Interviewer: The target is a bacterial phosphoglycolate phosphatase: MTIPKTALDQMELLVFDLDGTLVDSELDLANSVNATLETIGRMPLSVDLIASYVGQGVSVLISRALGAESTSELVERATEIFLSHYREHMLDHTATYPGVREALSELDGRKLAVLTNKPVRFSREMLKGLGLAHCFLQIYGGNSFENKKPDPIGLHRLMEETGAPASRTMMIGDSVSDVLAGRNAGAWTCGVNYGFGAPTLDEVPPDIRIDNLRELPKLLNGKS

The starting design is a 94-residue minibinder: MELEEREKDLRARIRSLKKKIGSVEDPEKREAAQQFLDEMLEALKTADLKEGKKVFNKLDIWQVLYAPAEFTEAIDSVQEDFEKVLKEKAKRKQ

Folding the sequences together gives this model.
């Protein structure tokens, strides 16, 4: 799949996922999941396995980490433990992927937003702590709306707020939920191959795929 | 706006939010959030950073797990201002 040159030239609104797209957060997420598992007497999981659970919101992450026999009460308790730990540790190792800061700087003439299934306050604090919050006109999280990605509600709200039509909007992410959210909103989709959700992109191919976020300004600014 | 005026405004918004949370159906979840908002008011009164951080985290978790989405921006706004006002009050107390 490809995006026509004319559509690339007219792109107005760029919407980014956070975990696995802008930030390499898998170690801090895994540490907090494993701290939670230890607290409730469970064995730790590998970082790679925990990373494969990320992208559908914190309750899904914890439910998957707990596995079979998880009651709703256990999931709630474990999620509370996780959030308490993660709030104190989410920036211990988390940093941007290579090329992300450069790419955002080269795109500053466009409307940039974050749409993540991560809770909104954690997302805003993470971006502030990394010095990136100012790049984005809006940051929305998993609890910003009644439905998370792949529901298009967040993309529709961003289109409404910016005036950008779907045909000039791009959703950039590392997982199937990002591609489906973009498709469901009628927006263009860009998959990043470097994110820890990228294996799922083969199942629901985005319109384009890139290996480094710096490729995006080259695609969008190369003719203007 | 001066600290005293910002705190007065914040307290009014906390009380308003506490009333609006009265519409949350689950009585246990409703009462927990209302308790946390009362604790925020108390932490502001005493300028207690440790208790303020504790209740901030409780409300943040409650928001993630239980809050209807319609409350998200109001809670986020209150928590942001609470953090700023409390830090400034505690600094003056030192």
């Amino acid at each position: 799949m490809t995006i026509p040159k004319t559509a690339l030239d007219q792109m107005e609104l760029l919407v980014f996922d956070l975990d696995g797209t802008l930030v390499d957060s898998e170690l801090d997420l895994a540490n907090s999941v494993n701290a939670t598992l230890e607290t409730i007497g469970r064995m730790p999981l590998s970082v790679d396995l925990i990373a494969s659970y990320v992208g559908q919101g914190v309750s899904v992450l914890i439910s998957r980490a707990l596995g079979a026999e998880s009651t709703s009460e256990l999931v709630e308790r474990a999620t509370e433990i996780f959030l308490s730990h993660y709030r104190e540790h989410m920036l211990d190792h988390t940093a941007t992927y290579p090329g992300v800061r450069e790419a955002l700087s080269e795109l500053d003439g466009r409307k940039l937003a974050v749409l993540t299934n991560k809770p909104v306050r954690f997302s805003r604090e993470m971006l502030k702590g990394l010095g990136l919050a100012h790049c984005f006109l809006q940051i929305y999280g998993g609890n910003s709306f009644e439905n998370k990605k792949p529901d298009p509600i967040g993309l529709h709200r961003l289109m409404e707020e910016t005036g950008a039509p779907a045909s000039r909007t791009m959703m950039i992410g590392d997982s199937v939920s990002d591609v489906l959210a973009g498709r469901n909103a009628g927006a263009w989709t860009c998959g990043v191959n470097y994110g820890f959700g990228a294996p799922t992109l083969d199942e629901v191919p985005p319109d384009i795929r890139i290996d480094n976020l710096r490729e995006l300004p080259k695609l969008l600014n190369g003719k203007s | 706006m001066e600290l005293e005026e910002r705190e007065k405004d914040l307290r009014a918004r906390i009380r308003s939010l506490k009333k609006k949370i009265g519409s949350v159906e689950d009585p246990e979840k409703r009462e927990a959030a209302q308790q946390f908002l009362d604790e925020m008011l108390e932490a502001l009164k005493t300028a207690d950073l440790k208790e303020g951080k504790k209740v901030f985290n409780k409300l943040d978790i409650w928001q993630v797990l239980y809050a209807p989405a319609e409350f998200t921006e109001a809670i986020d706004s209150v928590q942001e201002d609470f953090e700023k006002v409390l830090k400034e009050k505690a600094k003056r107390k030192q």

Where do they meet?

Designer: All the structures and binding outcomes here are predicted, not measured. The binder's third helix lies along a target helix carrying E76, T79, E80, L83, R87 and E88. Its fourth helix faces the target's R121 and R124 and a loop containing N143 and F145.

Interviewer: What happens with Y to G at position 66?

Designer: Predicted affinity decreases sharply. The binder's Y66, on the third helix, rests against the target's E76 and hydrogen-bonds to it. With glycine, the binder cannot be placed reliably. Losing that side chain probably matters, and glycine may also loosen the helix.

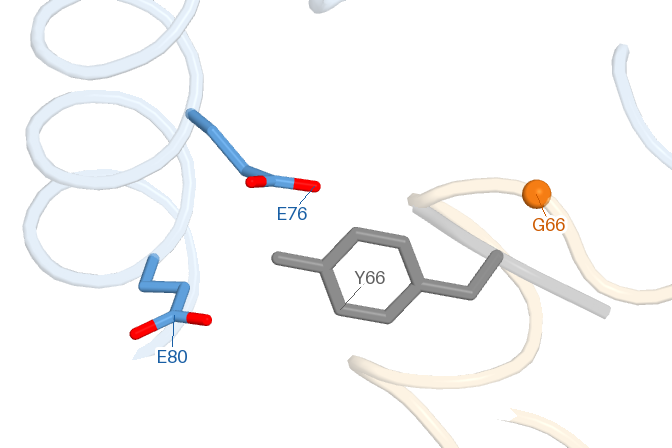
Y to G at position 66, with the old side chain in gray, the new residue in orange and the target's E76 and E80 in blue. In every panel, a dashed line is a polar contact in that particular model; a bond that most other predictions lack is treated as absent in the text.

Interviewer: And V to E at position 64?

Designer: That is predicted to bind far worse. Valine sits against the target's L83 and P119, whereas glutamate only grazes them, along with V58 and N143. The likely cost is putting a charge into a mostly nonpolar patch.

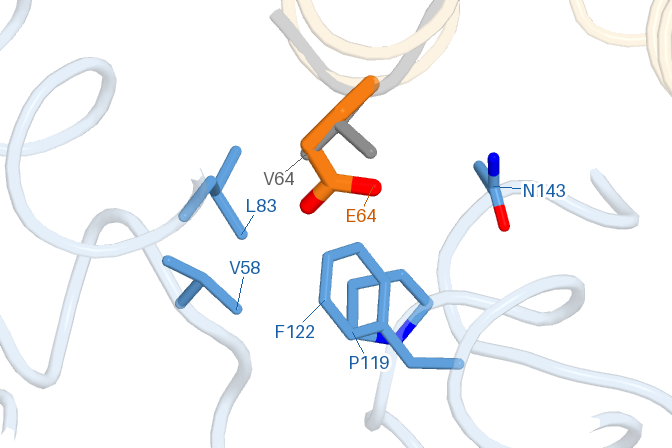
V to E at position 64, with the target's V58, L83, P119, F122 and N143.

Interviewer: What about I to L at position 61?

Designer: Predicted affinity increases, making this the running best. Isoleucine touches the target's E80 and L83; leucine touches T79 and E80. The binder's N57 gains a hydrogen bond to the target's S84, although binder D76 loses its salt bridge and backbone hydrogen bond to R121. Leucine's different branching may let the third helix settle more comfortably.

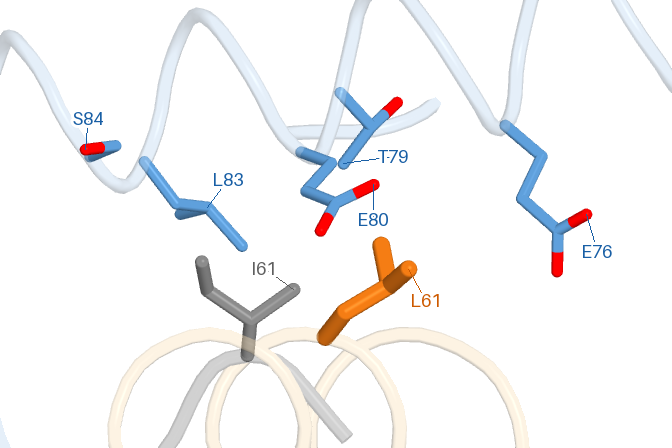
I to L at position 61, with the target's T79, E80, L83 and S84.

Interviewer: The next trial combines D to W at position 60, V to F at position 64 and Y to R at position 66. How does it fare?

Designer: It is predicted to bind much worse, and no dependable arrangement emerges. In the running best, D60 pairs with the target's R87 and R121, V64 fits against V58, L83 and P119, and Y66 meets the target's E76. The new rings may crowd the interface, but their effects cannot be separated from losing the tyrosine.

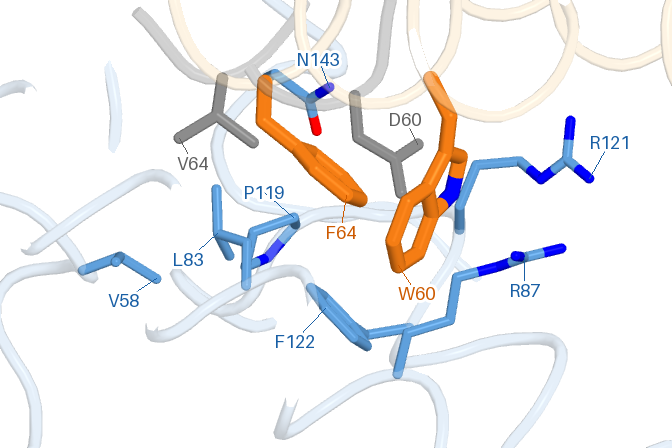
D to W at position 60 and V to F at position 64, with the target's V58, L83, R87, P119 and R121.

Interviewer: What does E to F at position 80 of the binder do?

Designer: It decreases predicted affinity. This fourth-helix glutamate forms a salt bridge with the target's K128, which phenylalanine hardly reaches. A charge pair seems to be given up for little packing in return.

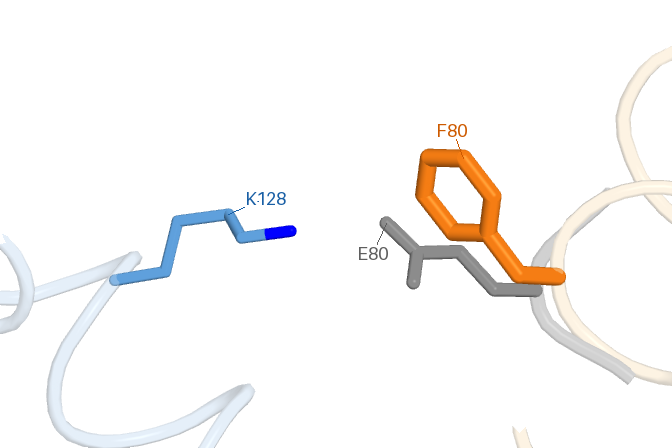
E to F at binder position 80, with the target's K128.

Interviewer: And L to F at position 65?

Designer: Predicted affinity is about the same, so leucine stays. Phenylalanine keeps the contacts with the target's E76 and T79 and adds S59, but the binder's V64 comes away from L83 and P119. The gains and losses may cancel.

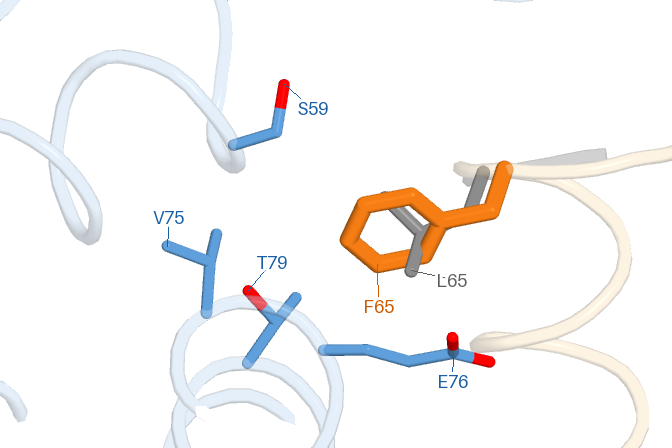
L to F at position 65, with the target's S59, V75, E76 and T79.

Interviewer: How about E to D at position 73, D to S at position 76 and Q to K at position 79?

Designer: Together they bring a large decrease in predicted affinity. Beforehand, the binder's E73 and D76 form salt bridges with the target's R124, while D76 and Q79 lean on R121. Afterwards its placement is uncertain. Shortening one acid, removing another and adding a positive charge plausibly suits these arginines poorly, though no substitution is isolated.

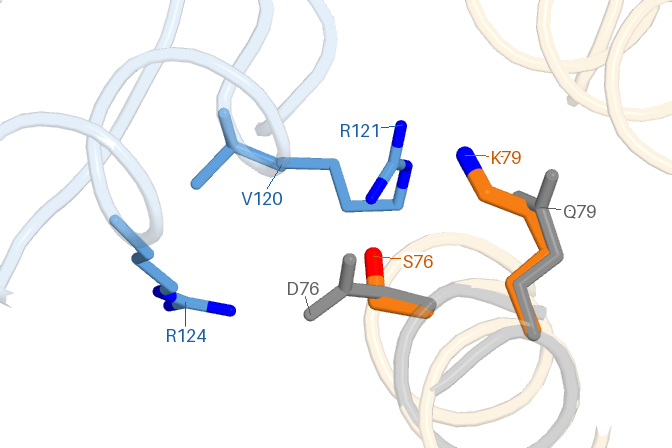
D to S at position 76 and Q to K at position 79, overlaid on the earlier design's pose, with the target's V120, R121 and R124.

Interviewer: What comes of D to L at position 60?

Designer: The design is predicted to bind better, and L60 joins L61 in the running best. Aspartate's salt bridges with the target's R87 and R121 give way to leucine packing against R121, with F122 still in contact. The binder's N57 loses its hydrogen bond to R87, but its D76 and E80 now pair with R121. A moderate nonpolar side chain apparently fits here while other acids take care of that arginine's charge.

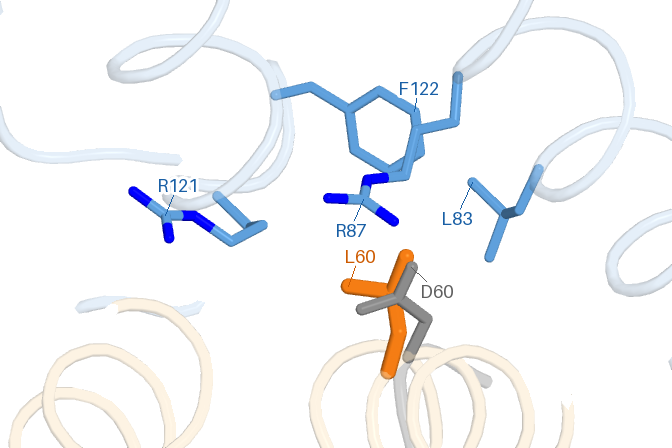
D to L at position 60, with the target's L83, R87, R121 and F122.

Interviewer: And A to V at position 69?

Designer: Predicted affinity is essentially unchanged. Alanine, on the fourth helix, touches the target's F145, and valine reaches E146 as well. The extra contact brings no clear benefit, so the running best keeps alanine.

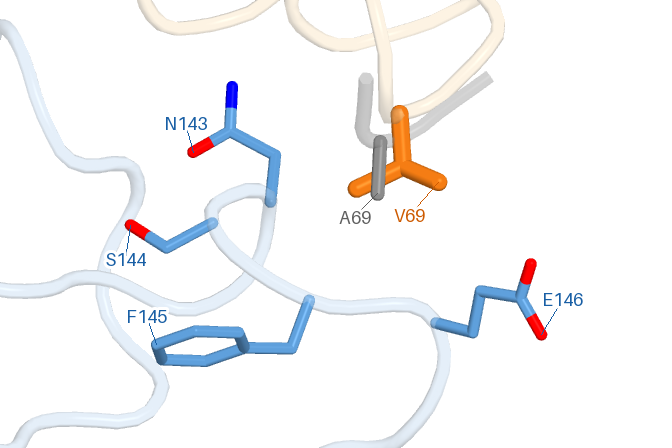
A to V at position 69, with the target's N143, S144, F145 and E146.

Interviewer: What follows from L to A at position 65, Y to F at position 66 and E to K at position 73?

Designer: Predicted affinity decreases steeply. Alanine loses leucine's hold on the target's E76 and T79. Phenylalanine still lies against E76 but lacks the hydroxyl for a hydrogen bond. Lysine cannot replace glutamate's salt bridge to the target's R124, and the binder's D76 loses that partner too. Any of these losses could contribute.

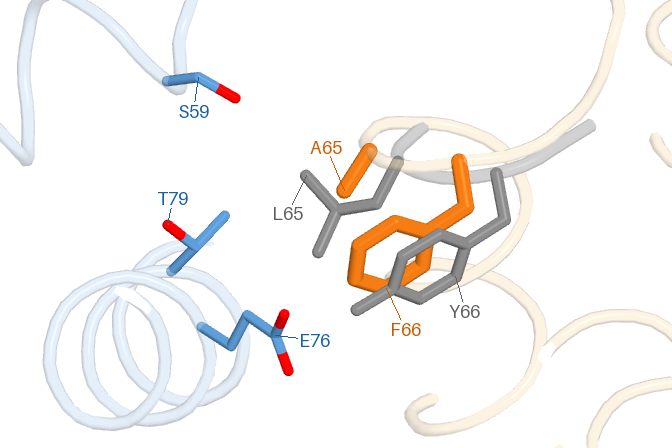
L to A at position 65 and Y to F at position 66, with the target's S59, E76 and T79.

Interviewer: What about F to W at position 56, Q to W at position 63 and L to R at position 65?

Designer: This variant is predicted to bind far worse. In the running best, F56 rests on the target's R87, Q63 skims V120, R121 and N143, and L65 meets the target's E76 and T79. Every replacement is larger, so crowding is possible, but there is no trustworthy pose to show the cause.

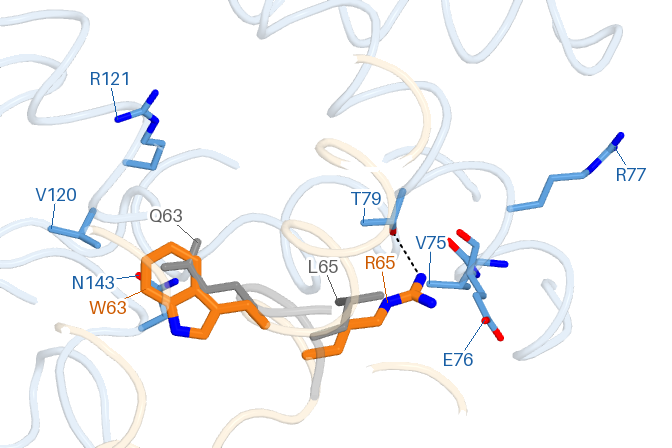
Q to W at position 63 and L to R at position 65, with the target's E76, R77, T79, V120, R121 and N143.

Interviewer: And L to A at position 61, E to R at position 73 and D to S at position 76?

Designer: There is a large decrease in predicted affinity. Alanine still touches the target's T79 and E80, as leucine does. However, the binder's R73 has no stable partner and S76 only brushes R121, so the salt bridges from these positions to the target's R121 and R124 are gone. That suggests lost charge pairing, though the smaller residue at 61 may also count.

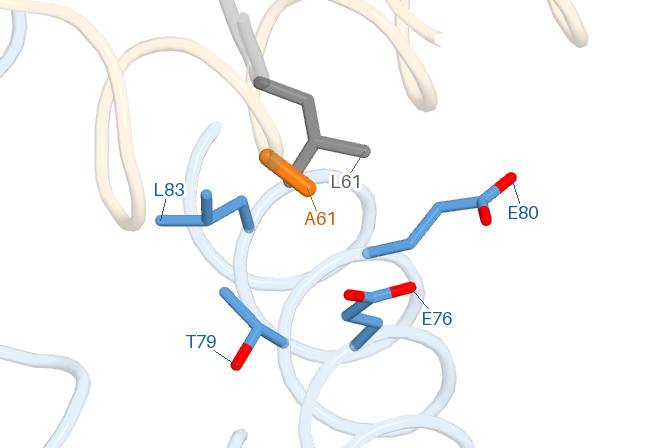
L to A at position 61, with the target's E76, T79, E80 and L83.

Interviewer: How do N to D at position 57, A to V at position 69 and A to E at position 74 fare?

Designer: Predicted affinity increases, and all three enter the running best. Asparagine only grazes the target's S84 and R87, whereas aspartate hydrogen-bonds to S84 and forms a salt bridge with R87. V69 extends from the target's F145 to S144 and E146, and position 74 has no lasting contact either way. Elsewhere, the binder's K53 gains a hydrogen bond to S84, its L60 shifts from R121 and F122 to L83, and its D76 lets go of R124. Since valine alone makes little difference, D57 is a plausible contributor, but this trial does not isolate it.

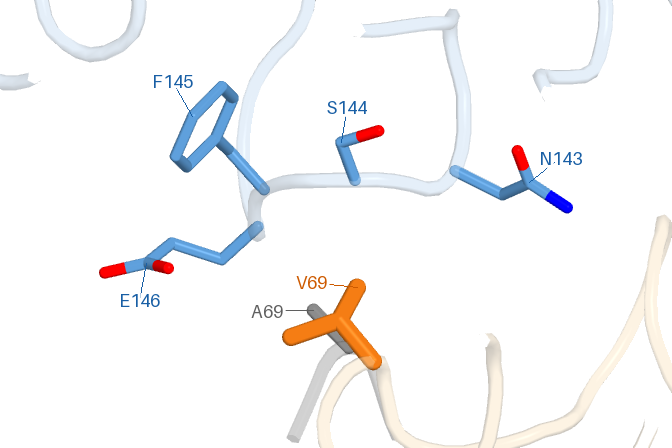
A to V at position 69, with the target's N143, S144, F145 and E146.

Interviewer: What happens with D to K at position 57, Q to Y at position 63 and D to Q at position 76?

Designer: The binder is predicted to bind much worse, with no reliable placement. The substitutions remove the acids that pair with the target's R87 and R121, and lysine may repel R87. The binder's Q63 has only a faint contact with the target's N143, so tyrosine's share is unclear.

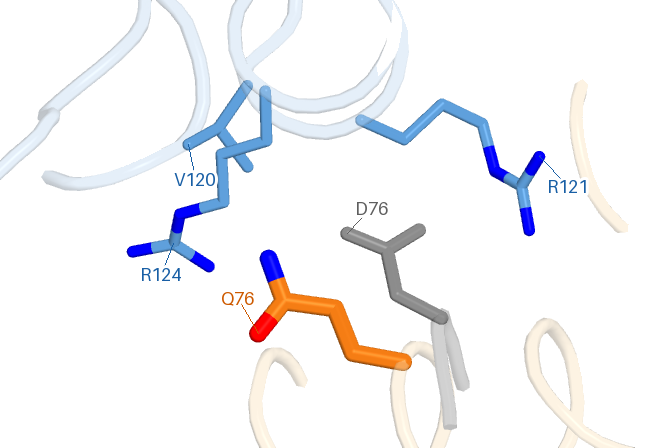
D to Q at position 76, overlaid on the earlier design's pose, with the target's V120, R121 and R124.

Interviewer: And K to N at position 53, L to Y at position 60 and E to D at position 73?

Designer: Predicted affinity decreases greatly. Asparagine loses lysine's hydrogen bond to the target's S84 and salt bridge with E88. Tyrosine lies against the target's R121 and F122 instead of L83. Aspartate keeps glutamate's charge but scarcely reaches the target's R124, suggesting that length matters at 73. The individual costs remain unresolved.

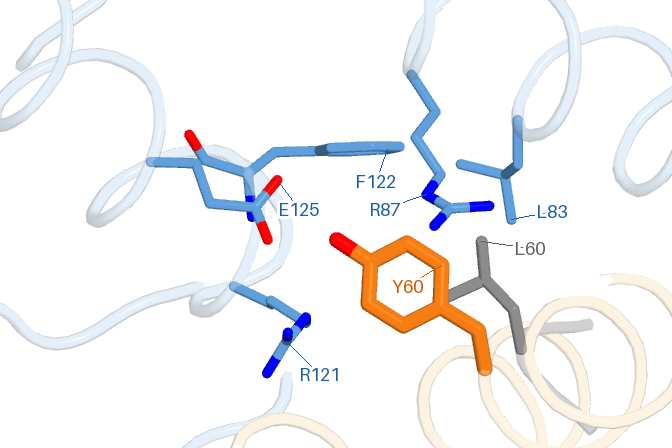
L to Y at position 60, with the target's L83, R87, R121, F122 and E125.

Interviewer: Which design is best overall?

Designer: The one with N to D at position 57, D to L at position 60, I to L at position 61, A to V at position 69 and A to E at position 74. It is predicted to bind far better than the start, with a confidently modelled interface.

Its sequence is: MELEEREKDLRARIRSLKKKIGSVEDPEKREAAQQFLDEMLEALKTADLKEGKKVFDKLLLWQVLYAPVEFTEEIDSVQEDFEKVLKEKAKRKQ

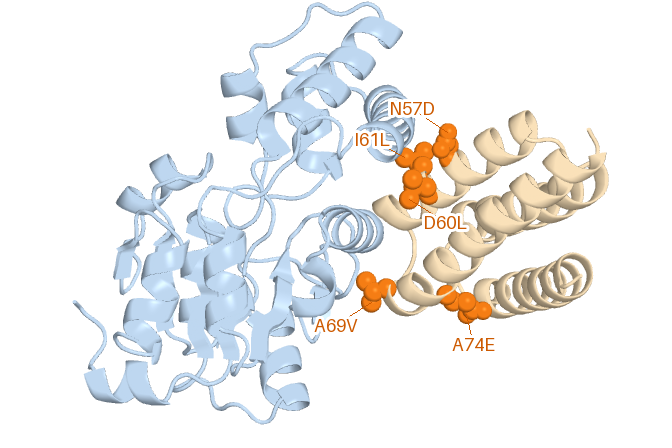
The final complex, with the target in pale blue, the binder in pale orange and side chains that differ from the start as orange spheres.

Interviewer: What does this target want from a binder?

Designer: On the binder's third helix, the predictions favor moderate nonpolar side chains, L60, L61, V64 and L65, over the target's surface around T79, L83 and P119. Polar contacts flank them: the binder's Y66 meets the target's E76, while K53 and D57 engage the target's S84, R87 and E88.

On the fourth helix, they favor acids facing the target's basic residues: glutamate at 73 for R124, aspartate at 76 for R121, and glutamate over phenylalanine at 80. The binder's T72 and either alanine or valine at 69 meet the target's loop around N143 and F145.

The clearest things to avoid are glycine at 66 and glutamate at 64. Less certainly, because those substitutions come in groups, the predictions also disfavor loading the third helix with several bulky residues, and shortening, neutralizing or reversing the acids that face the target's arginines.